Shaping a minibinder against an MPN domain-containing protein

The binder covers a mixed surface on its target, an MPN domain-containing protein. Part of it is helical, with hydrophobic side chains bordered by lysines, and the rest extends across neighbouring loops and strands.

Target sequence: MEKILGVGEITVRYCPDLTRPRIRIVSSVSAYEVISTHWVKDAIAHREDFCILCLNRANEVIGYYRVSQGGVSGTVADPKIIFQVALGCHASGIILAHNHPSCNLQPSQADKDLTYKLKQVGKFLDCPVLDHIILTPDQRYFSFADEGIL

The starting design, a 72-residue minibinder: GRRKLTSREYHERGYLYPFYRPPPIDPAEELEEFRRLPEREQRIIVELLEKRARHGSPEVREFLAAAERVLQ

Predicted structure:
Amino acid sequence: MEKILGVGEITVRYCPDLTRPRIRIVSSVSAYEVISTHWVKDAIAHREDFCILCLNRANEVIGYYRVSQGGVSGTVADPKIIFQVALGCHASGIILAHNHPSCNLQPSQADKDLTYKLKQVGKFLDCPVLDHIILTPDQRYFSFADEGIL
Amino acid sequence: GRRKLTSREYHERGYLYPFYRPPPIDPAEELEEFRRLPEREQRIIVELLEKRARHGSPEVREFLAAAERVLQ
């Protein structure tokens, strides 16, 4: 008989991949390219996922984390979880990303409210939110920073 | 909306698009902003700062002490 803990044993560990060169983010286009490359291909048209890119001070991607999958509510993108992950990988900044299966690029008010909340928390943690990217299945994106609403 | 600036236009204007990083914290100004946050966000900030304070600047450590007093 093997024993596994009944529930509640969750471990989060950052394991950097030092074998590959890092990608430096220089624009919303480069951010979108990294995000879309790592997006679960079949998911973008079928469910809303919320992810973060974690960056170092040189704006190189040091991690990618899917915060929620097929979110039942917008609260799945919890600031505490997001920043626990970001601080755990020693990020100096993050980029938020989520998709709209509907192909509507416009952020909802909930998207804007979440972005504002995460910006406030990140400011105090010295881990600013540097952009929020919305992706659609038809290979377009919206950048909060580009549109001046970040 | 607003017209987008290209990466070249940002560079020519001296910006590092998209990544404005805020300056170091003035504890008094940041404490006023912290007081206006909802309590849940205040508690998240304090909890996570405690985990990071060992590596933080003196300004961050001063802010943490003041923020903890706000929550008491």

All structures and binding outcomes here come from computation, not from experiment. Each mutant is compared with the parent, the best design up to that point, and mutations always refer to binder positions.

1. What happens when Y17L, in a loop, is combined with R52V, in helix 3? Result: Predicted affinity is lower. In the parent, Tyr17 rests against target Ser27 and Ser28, while binder Arg52 lies on target Leu87 and hydrogen-bonds to the backbone of Leu125. The mutant cannot be placed reliably on the target. Valine's side chain cannot make that hydrogen bond, but either mutation could be responsible.

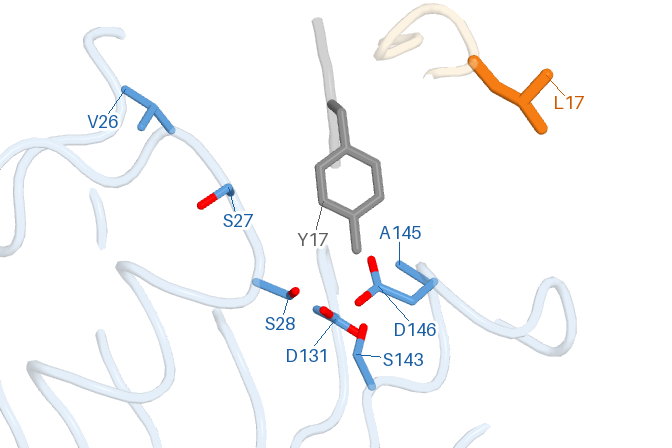
Y17L near target Ser27, Ser28 and Asp131, with the old side chain gray, the new one orange and target residues blue. Only one of the repeated predictions is pictured each time, with dashes for its possible hydrogen bonds; the text follows the consensus of the predictions, so the two can differ.

2. How does the binder fare with R2L, near its N-terminus, and L49M, in helix 3? Result: It ranks lower. Binder Arg2 has no lasting contact with the target, whereas Leu49 sits against target Leu125. That makes the more flexible methionine the likelier cause, although the mutant's binding position is uncertain and neither mutation is tested alone.

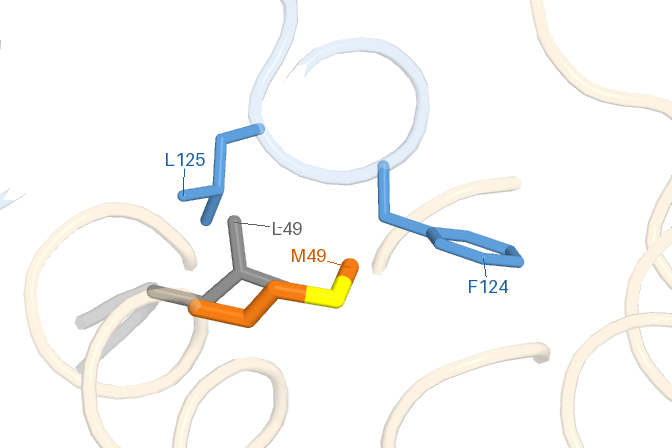
L49M beside target Phe124 and Leu125.

3. What does L48E do in helix 3? Result: Computed binding goes down sharply. Binder Leu48 nestles among target Phe83, Leu87 and Leu125, and with glutamate there no dependable complex emerges. Burying a charge among hydrophobic groups means stripping away its water without supplying a partner, which probably explains the loss.

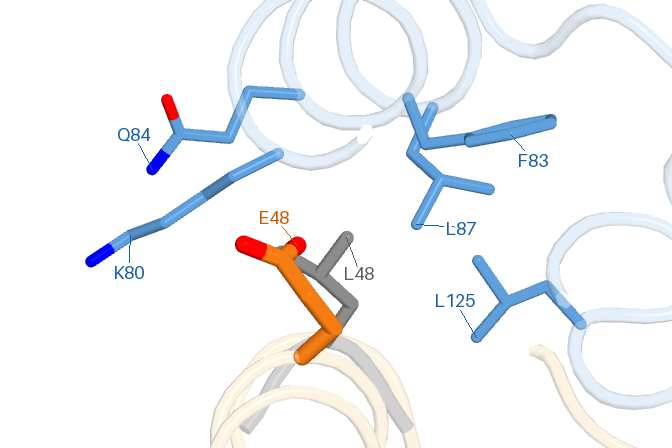
L48E with target Phe83, Leu87 and Leu125.

4. What about I44M, one turn earlier in that helix? Result: The mutant is predicted to bind more tightly and becomes the parent. Binder Ile44 touches target Lys80, and Met44 reaches target Pro79 as well, suggesting that a longer, unbranched side chain fits better. Other contacts rearrange too: binder Ser7 meets target Asp146, binder Arg8 gains a salt bridge to target Glu147, and binder Arg40 loses its bridge to target Asp78.

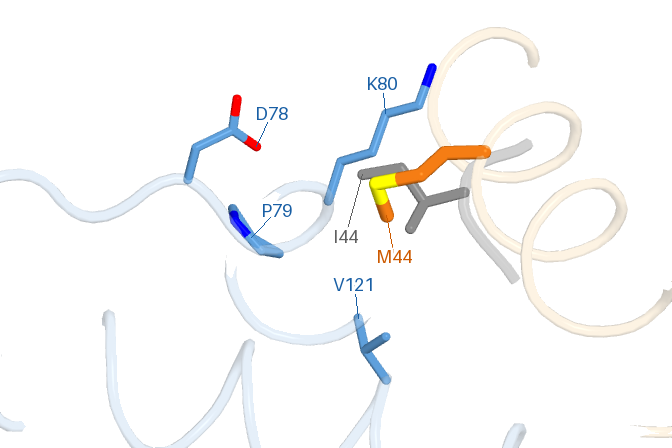
I44M next to target Pro79 and Lys80.

5. How do R8I, in helix 1, and E47P, in helix 3, change things? Result: The pair comes out far behind in the prediction. In the parent, Arg8 forms a salt bridge with target Glu147, as Glu47 does with target Lys80. Both replacements are uncharged, and proline may also distort helix 3 because it lacks a backbone hydrogen-bond donor. There is no trustworthy model of the complex to check this against.

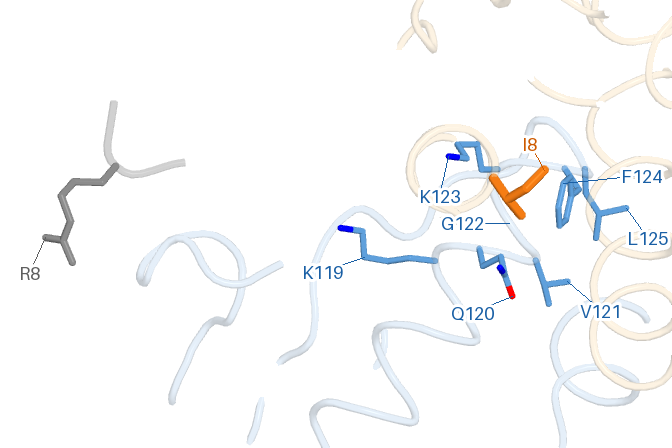
R8I, shown with target residues Lys119 through Leu125.

6. What is the effect of R8Y in helix 1? Result: Predicted affinity is lower. Binder Tyr8 finds no consistent partner to replace arginine's salt bridge with target Glu147, and binder Ser7 leaves target Asp146. A neutral ring may be less suited than arginine to this acidic edge.

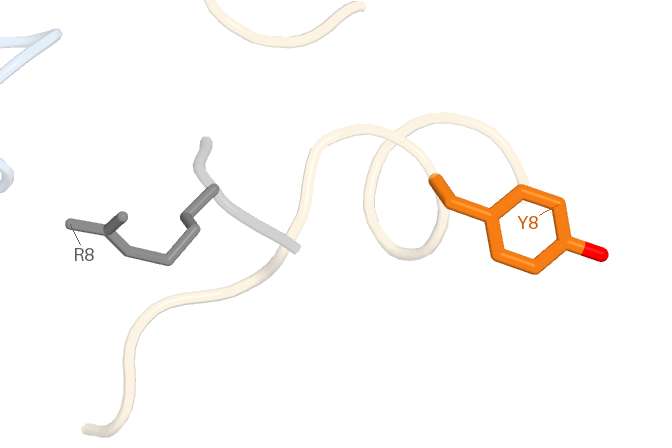
R8Y, with no target residue near enough to be drawn.

7. Where does the loop mutation P18Q, together with L48W in helix 3, leave the design? Result: It ranks far lower. The parent's Pro18 lies against target Ile25 and Asn59, with a backbone hydrogen bond to the latter, and its Leu48 meets target Phe83, Gln84, Leu87 and Leu125. The mutant's placement is unresolved. Tryptophan may be too bulky, and losing proline may loosen the loop, but their shares cannot be separated.

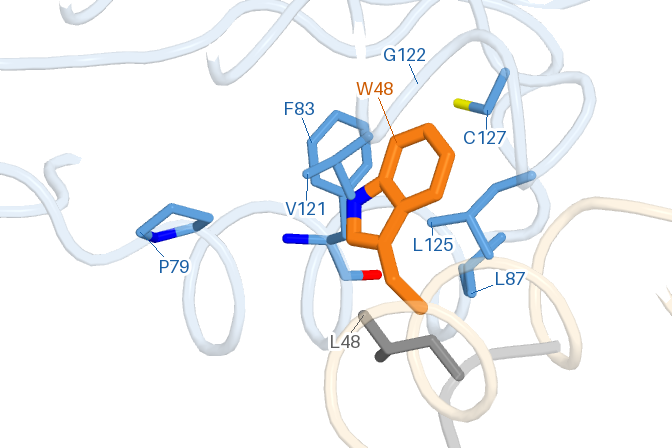
L48W with target Phe83, Leu87, Val121 and Leu125.

8. What follows from I25V, in the loop before helix 2? Result: Computed binding is essentially unchanged, and the parent keeps Ile25. Isoleucine only grazes target Lys123 and Phe124, while valine settles against Lys123. The salt bridges from binder Arg8 to target Glu147 and from binder Glu30 to target Lys123 disappear, which suggests that neither is indispensable.

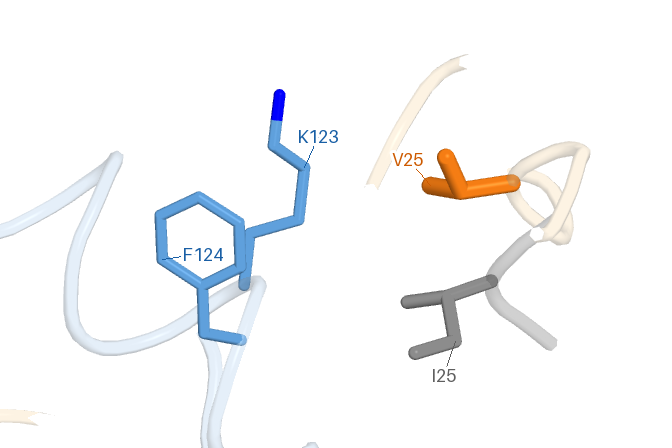
I25V beside target Lys123 and Phe124.

9. How do the loop mutations Y17F and L37T compare with the parent? Result: This mutant is predicted to bind more weakly. In the current parent, Tyr17 contacts target Ser27, Ser28 and Ala145, hydrogen-bonds to Asp131, and pairs its backbone with that of Ser27. Binder Phe17, lacking the hydroxyl, merely brushes target Asp146. Binder Thr37 hardly reaches target Phe124, where leucine rests in the parent. The missing hydroxyl and the thinner hydrophobic cover are both plausible causes.

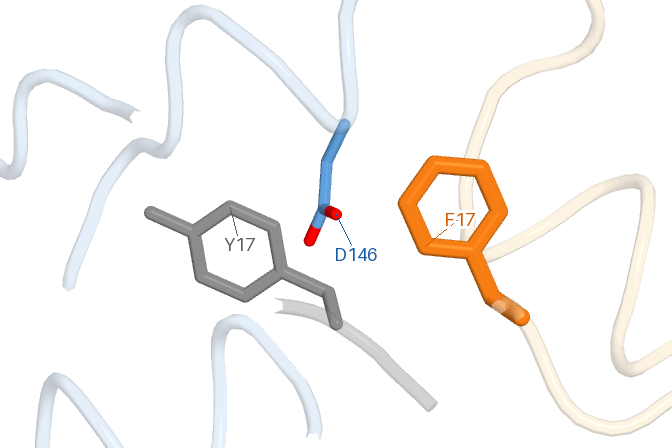
Y17F with target Asp146.

10. What does R8V do in helix 1? Result: Predicted affinity is much lower. Valine cannot reproduce arginine's salt bridge to target Glu147, and no clear binding position is found. Yet mutant 8 loses that bridge harmlessly, so the contact alone does not explain the drop. Valine's branching close to the backbone may unsettle the helix, which would fit the milder loss with tyrosine.

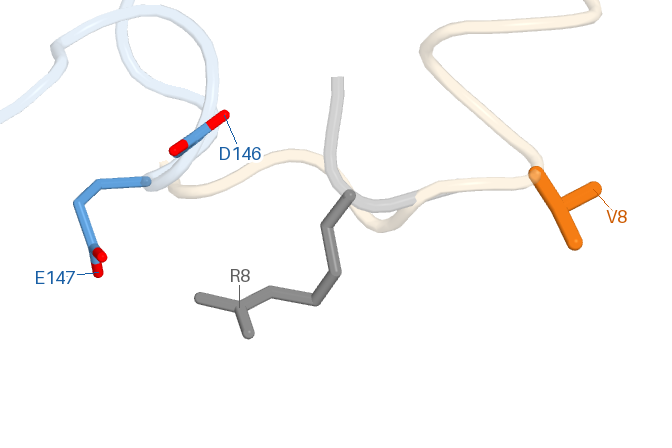
R8V with target Asp146 and Glu147.

11. What comes of pairing Y17L, in the loop, with E33F, in helix 2? Result: Computed binding goes down. Binder Leu17 only skims target Val26, giving up tyrosine's packing and its hydrogen bonds with target Ser27 and Asp131. Binder Phe33 keeps glutamate's contact with target Phe124 and adds Gln120. The loop shows the more obvious loss, but either mutation may contribute.

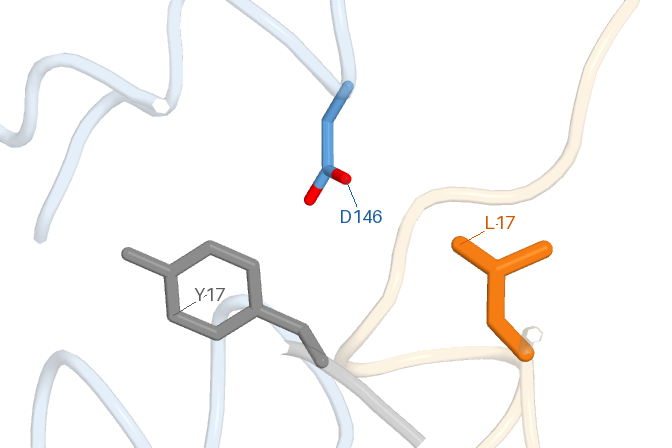
Y17L with target Asp146.

12. How does the design respond to M44F, in helix 3, plus F63T, in helix 4? Result: It falls far behind in the prediction. The parent's Met44 lies along target Pro79 and Lys80, and its Phe63 meets target Phe124. A rigid ring may not fit where methionine does, and threonine offers little in place of aromatic packing. Both ideas remain tentative, since the mutant has no reliable placement.

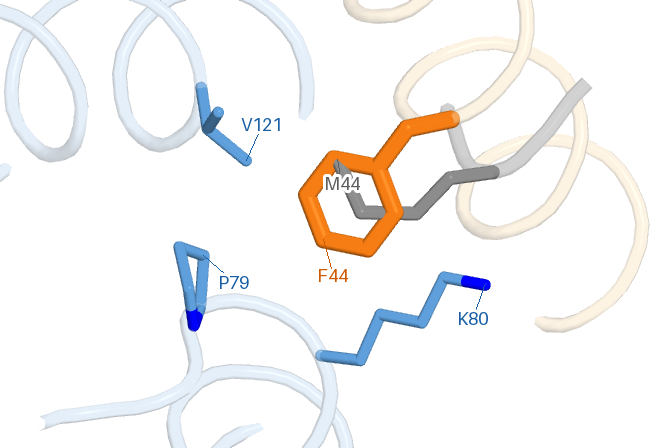
M44F near target Pro79, Lys80 and Val121.

13. What happens with F19G in the loop? Result: The mutant ranks lower. Phenylalanine and glycine alike make only glancing contact with target Asn59, so the local contacts do not explain it. Elsewhere, binder Ser7 and Arg8 lose target Asp146 and Glu147, while binder Leu16 gains target Leu130. Glycine's flexibility may make the loop harder to hold in shape.

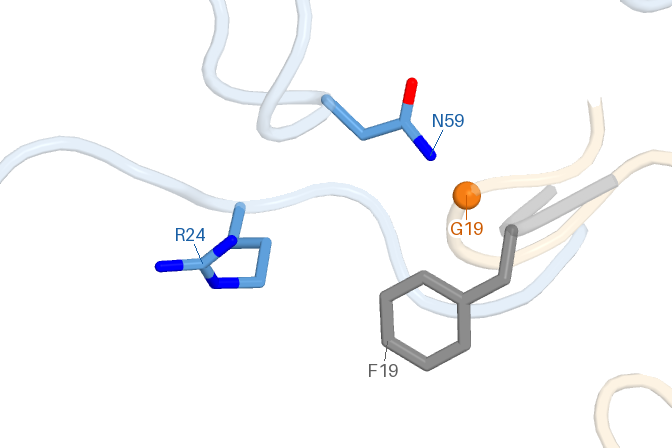
F19G near target Arg24 and Asn59.

14. What does E33F do by itself in helix 2? Result: Predicted affinity is lower. Old and new side chains both touch target Phe124, so the ring adds no partner. Meanwhile binder Leu48 trades target Leu87 for Lys80, and binder Arg8 loses its salt bridge. Glutamate may better suit the nearby target Lys123. This also means the decline in mutant 11 cannot simply be assigned to Y17L.

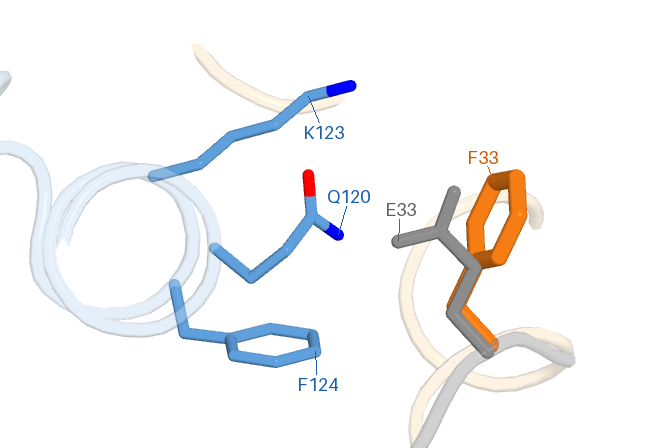
E33F beside target Gln120, Lys123 and Phe124.

15. How do Y15E and P22L, both in the loop after helix 1, affect the design? Result: Computed binding goes up greatly, and both mutations join I44M in the new parent. Binder Pro22 touches target Pro128, whereas Leu22 also reaches target Arg57, Ser92 and Leu130 and makes a backbone hydrogen bond to Arg57. Binder Glu15 just brushes target Val26, replacing a tyrosine with no stable contact. The whole binder shifts, so its Ser7 now hydrogen-bonds to target Ser28 and its Arg8 lies on target Val29. The contacts point to position 22, perhaps because removing proline frees the backbone, but the gain belongs to the pair.

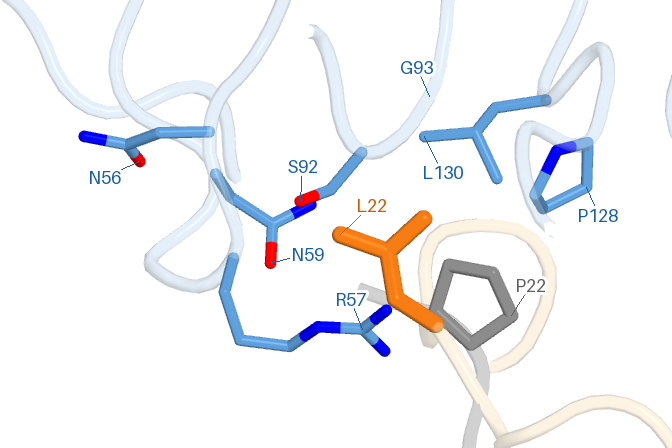
P22L with target Arg57, Ser92, Pro128 and Leu130.

16. What is the effect of L48E and L49F, side by side in helix 3? Result: The mutant is predicted to bind far more weakly. In the parent both leucines touch target Leu125, and Leu48 also meets target Lys80 and Gln84. No convincing complex is obtained for the mutant. Going by mutant 3, the charge at position 48 could be enough to cause this, leaving the effect of L49F unknown.

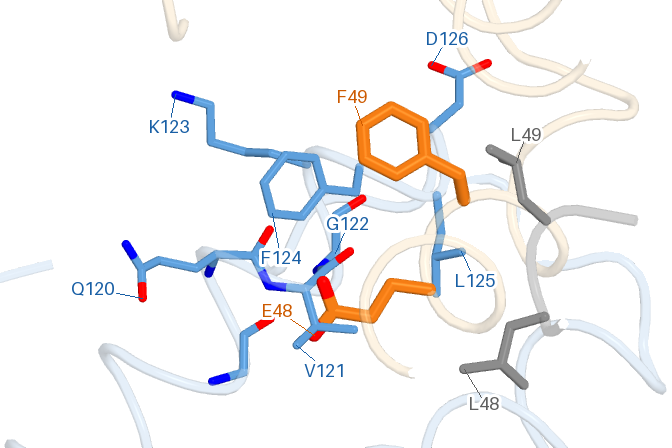
L48E and L49F with target Val121, Phe124 and Leu125.

17. How do E30R and F34E fare in helix 2? Result: The design ranks much lower. The parent's Glu30 and Phe34 both lean on target Phe124, and Glu30 forms a salt bridge with target Lys123. The mutant's contacts cannot be read with confidence, but arginine would probably repel that lysine, and glutamate would put a charge against the aromatic ring.

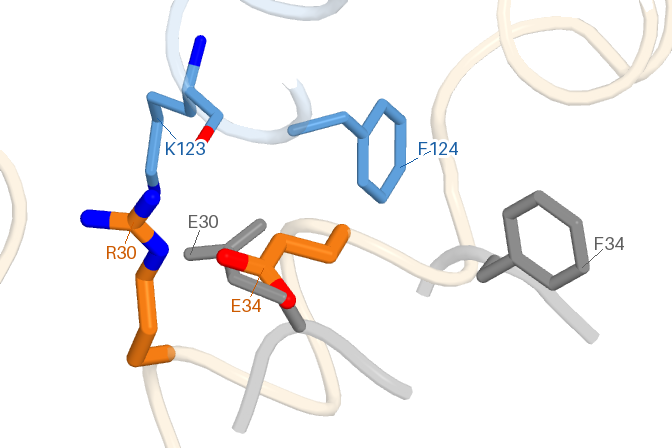
E30R and F34E with target Lys123 and Phe124.

18. What happens when the loop takes L22R and I25F? Result: The mutant comes out ahead in the prediction, and both mutations are kept. Binder Arg22 retains leucine's contact with target Leu130. It gives up the packing on target Pro128 and the backbone bond to Arg57, but hydrogen-bonds to target Asn59, Ser92 and the backbones of Asn56 and Ser92. These bonds may offset the like charge of target Arg57 nearby. Binder Phe25 lies on target Phe124 and Asp126, as isoleucine does in the parent, though without the backbone hydrogen bond to Asp126. Binder Pro23 now covers target Pro128, and binder Glu33 pairs with target Lys123. Neither mutation can be credited alone.

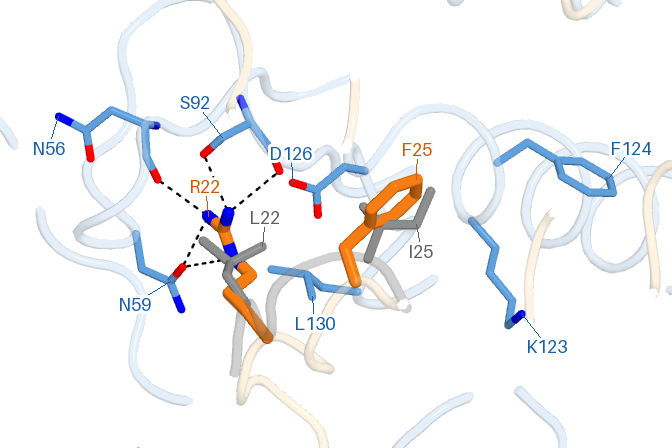
L22R and I25F with target Asn56, Asn59, Ser92, Phe124 and Asp126.

Mutant 18 is the best design overall, ranking far higher than the start, with a confidently predicted interface. Its net changes are Y15E, P22R, I25F and I44M.

Final sequence: GRRKLTSREYHERGELYPFYRRPPFDPAEELEEFRRLPEREQRMIVELLEKRARHGSPEVREFLAAAERVLQ

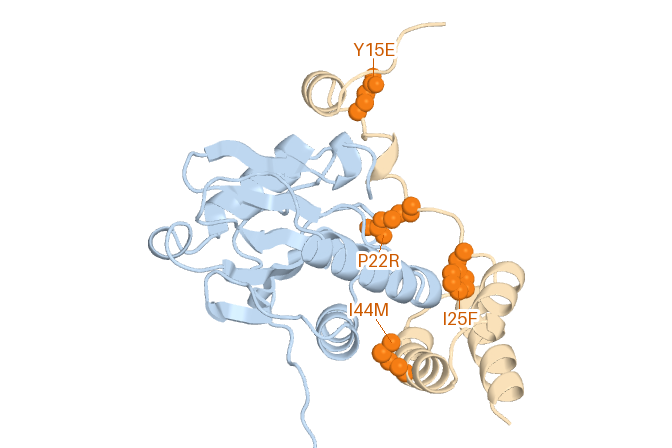
The final complex, with the target pale blue, the binder pale orange and side chains that differ from the start as orange spheres.

What does this target want from a binder? The predictions favor hydrophobic cover over its helical patch. Binder Phe25, Phe34, Leu37, Ile45 and Phe63 gather around target Phe124, while binder Leu48 and Leu49 cover target Leu125. At binder position 44, beside target Lys80, flexible methionine is preferred to isoleucine. Acidic side chains suit the rim, where binder Glu30 and Glu33 face target Lys123, binder Glu41 faces target Lys117 and binder Glu47 faces target Lys80.

Over the more polar surface, the predictions favor a loop that combines packing with hydrogen bonds. In the final model, binder Tyr17 bonds to target Val26 and Asp146, and binder Tyr20, never mutated here, bonds to target Ser28, Asn59 and Asp131. The highest-ranked designs replace proline at position 22 with a longer side chain reaching target Ser92 and Leu130, though always alongside another mutation.

The clearest things to avoid, each predicted to weaken binding on its own, are glutamate at binder position 48, valine or tyrosine at 8, glycine at 19 and phenylalanine at 33. Paired mutations add less certain warnings against proline in helix 3, bulky rings at 44 or 48, replacing Tyr17, a positive charge at 30, and polar replacements for the hydrophobic residues around target Phe124.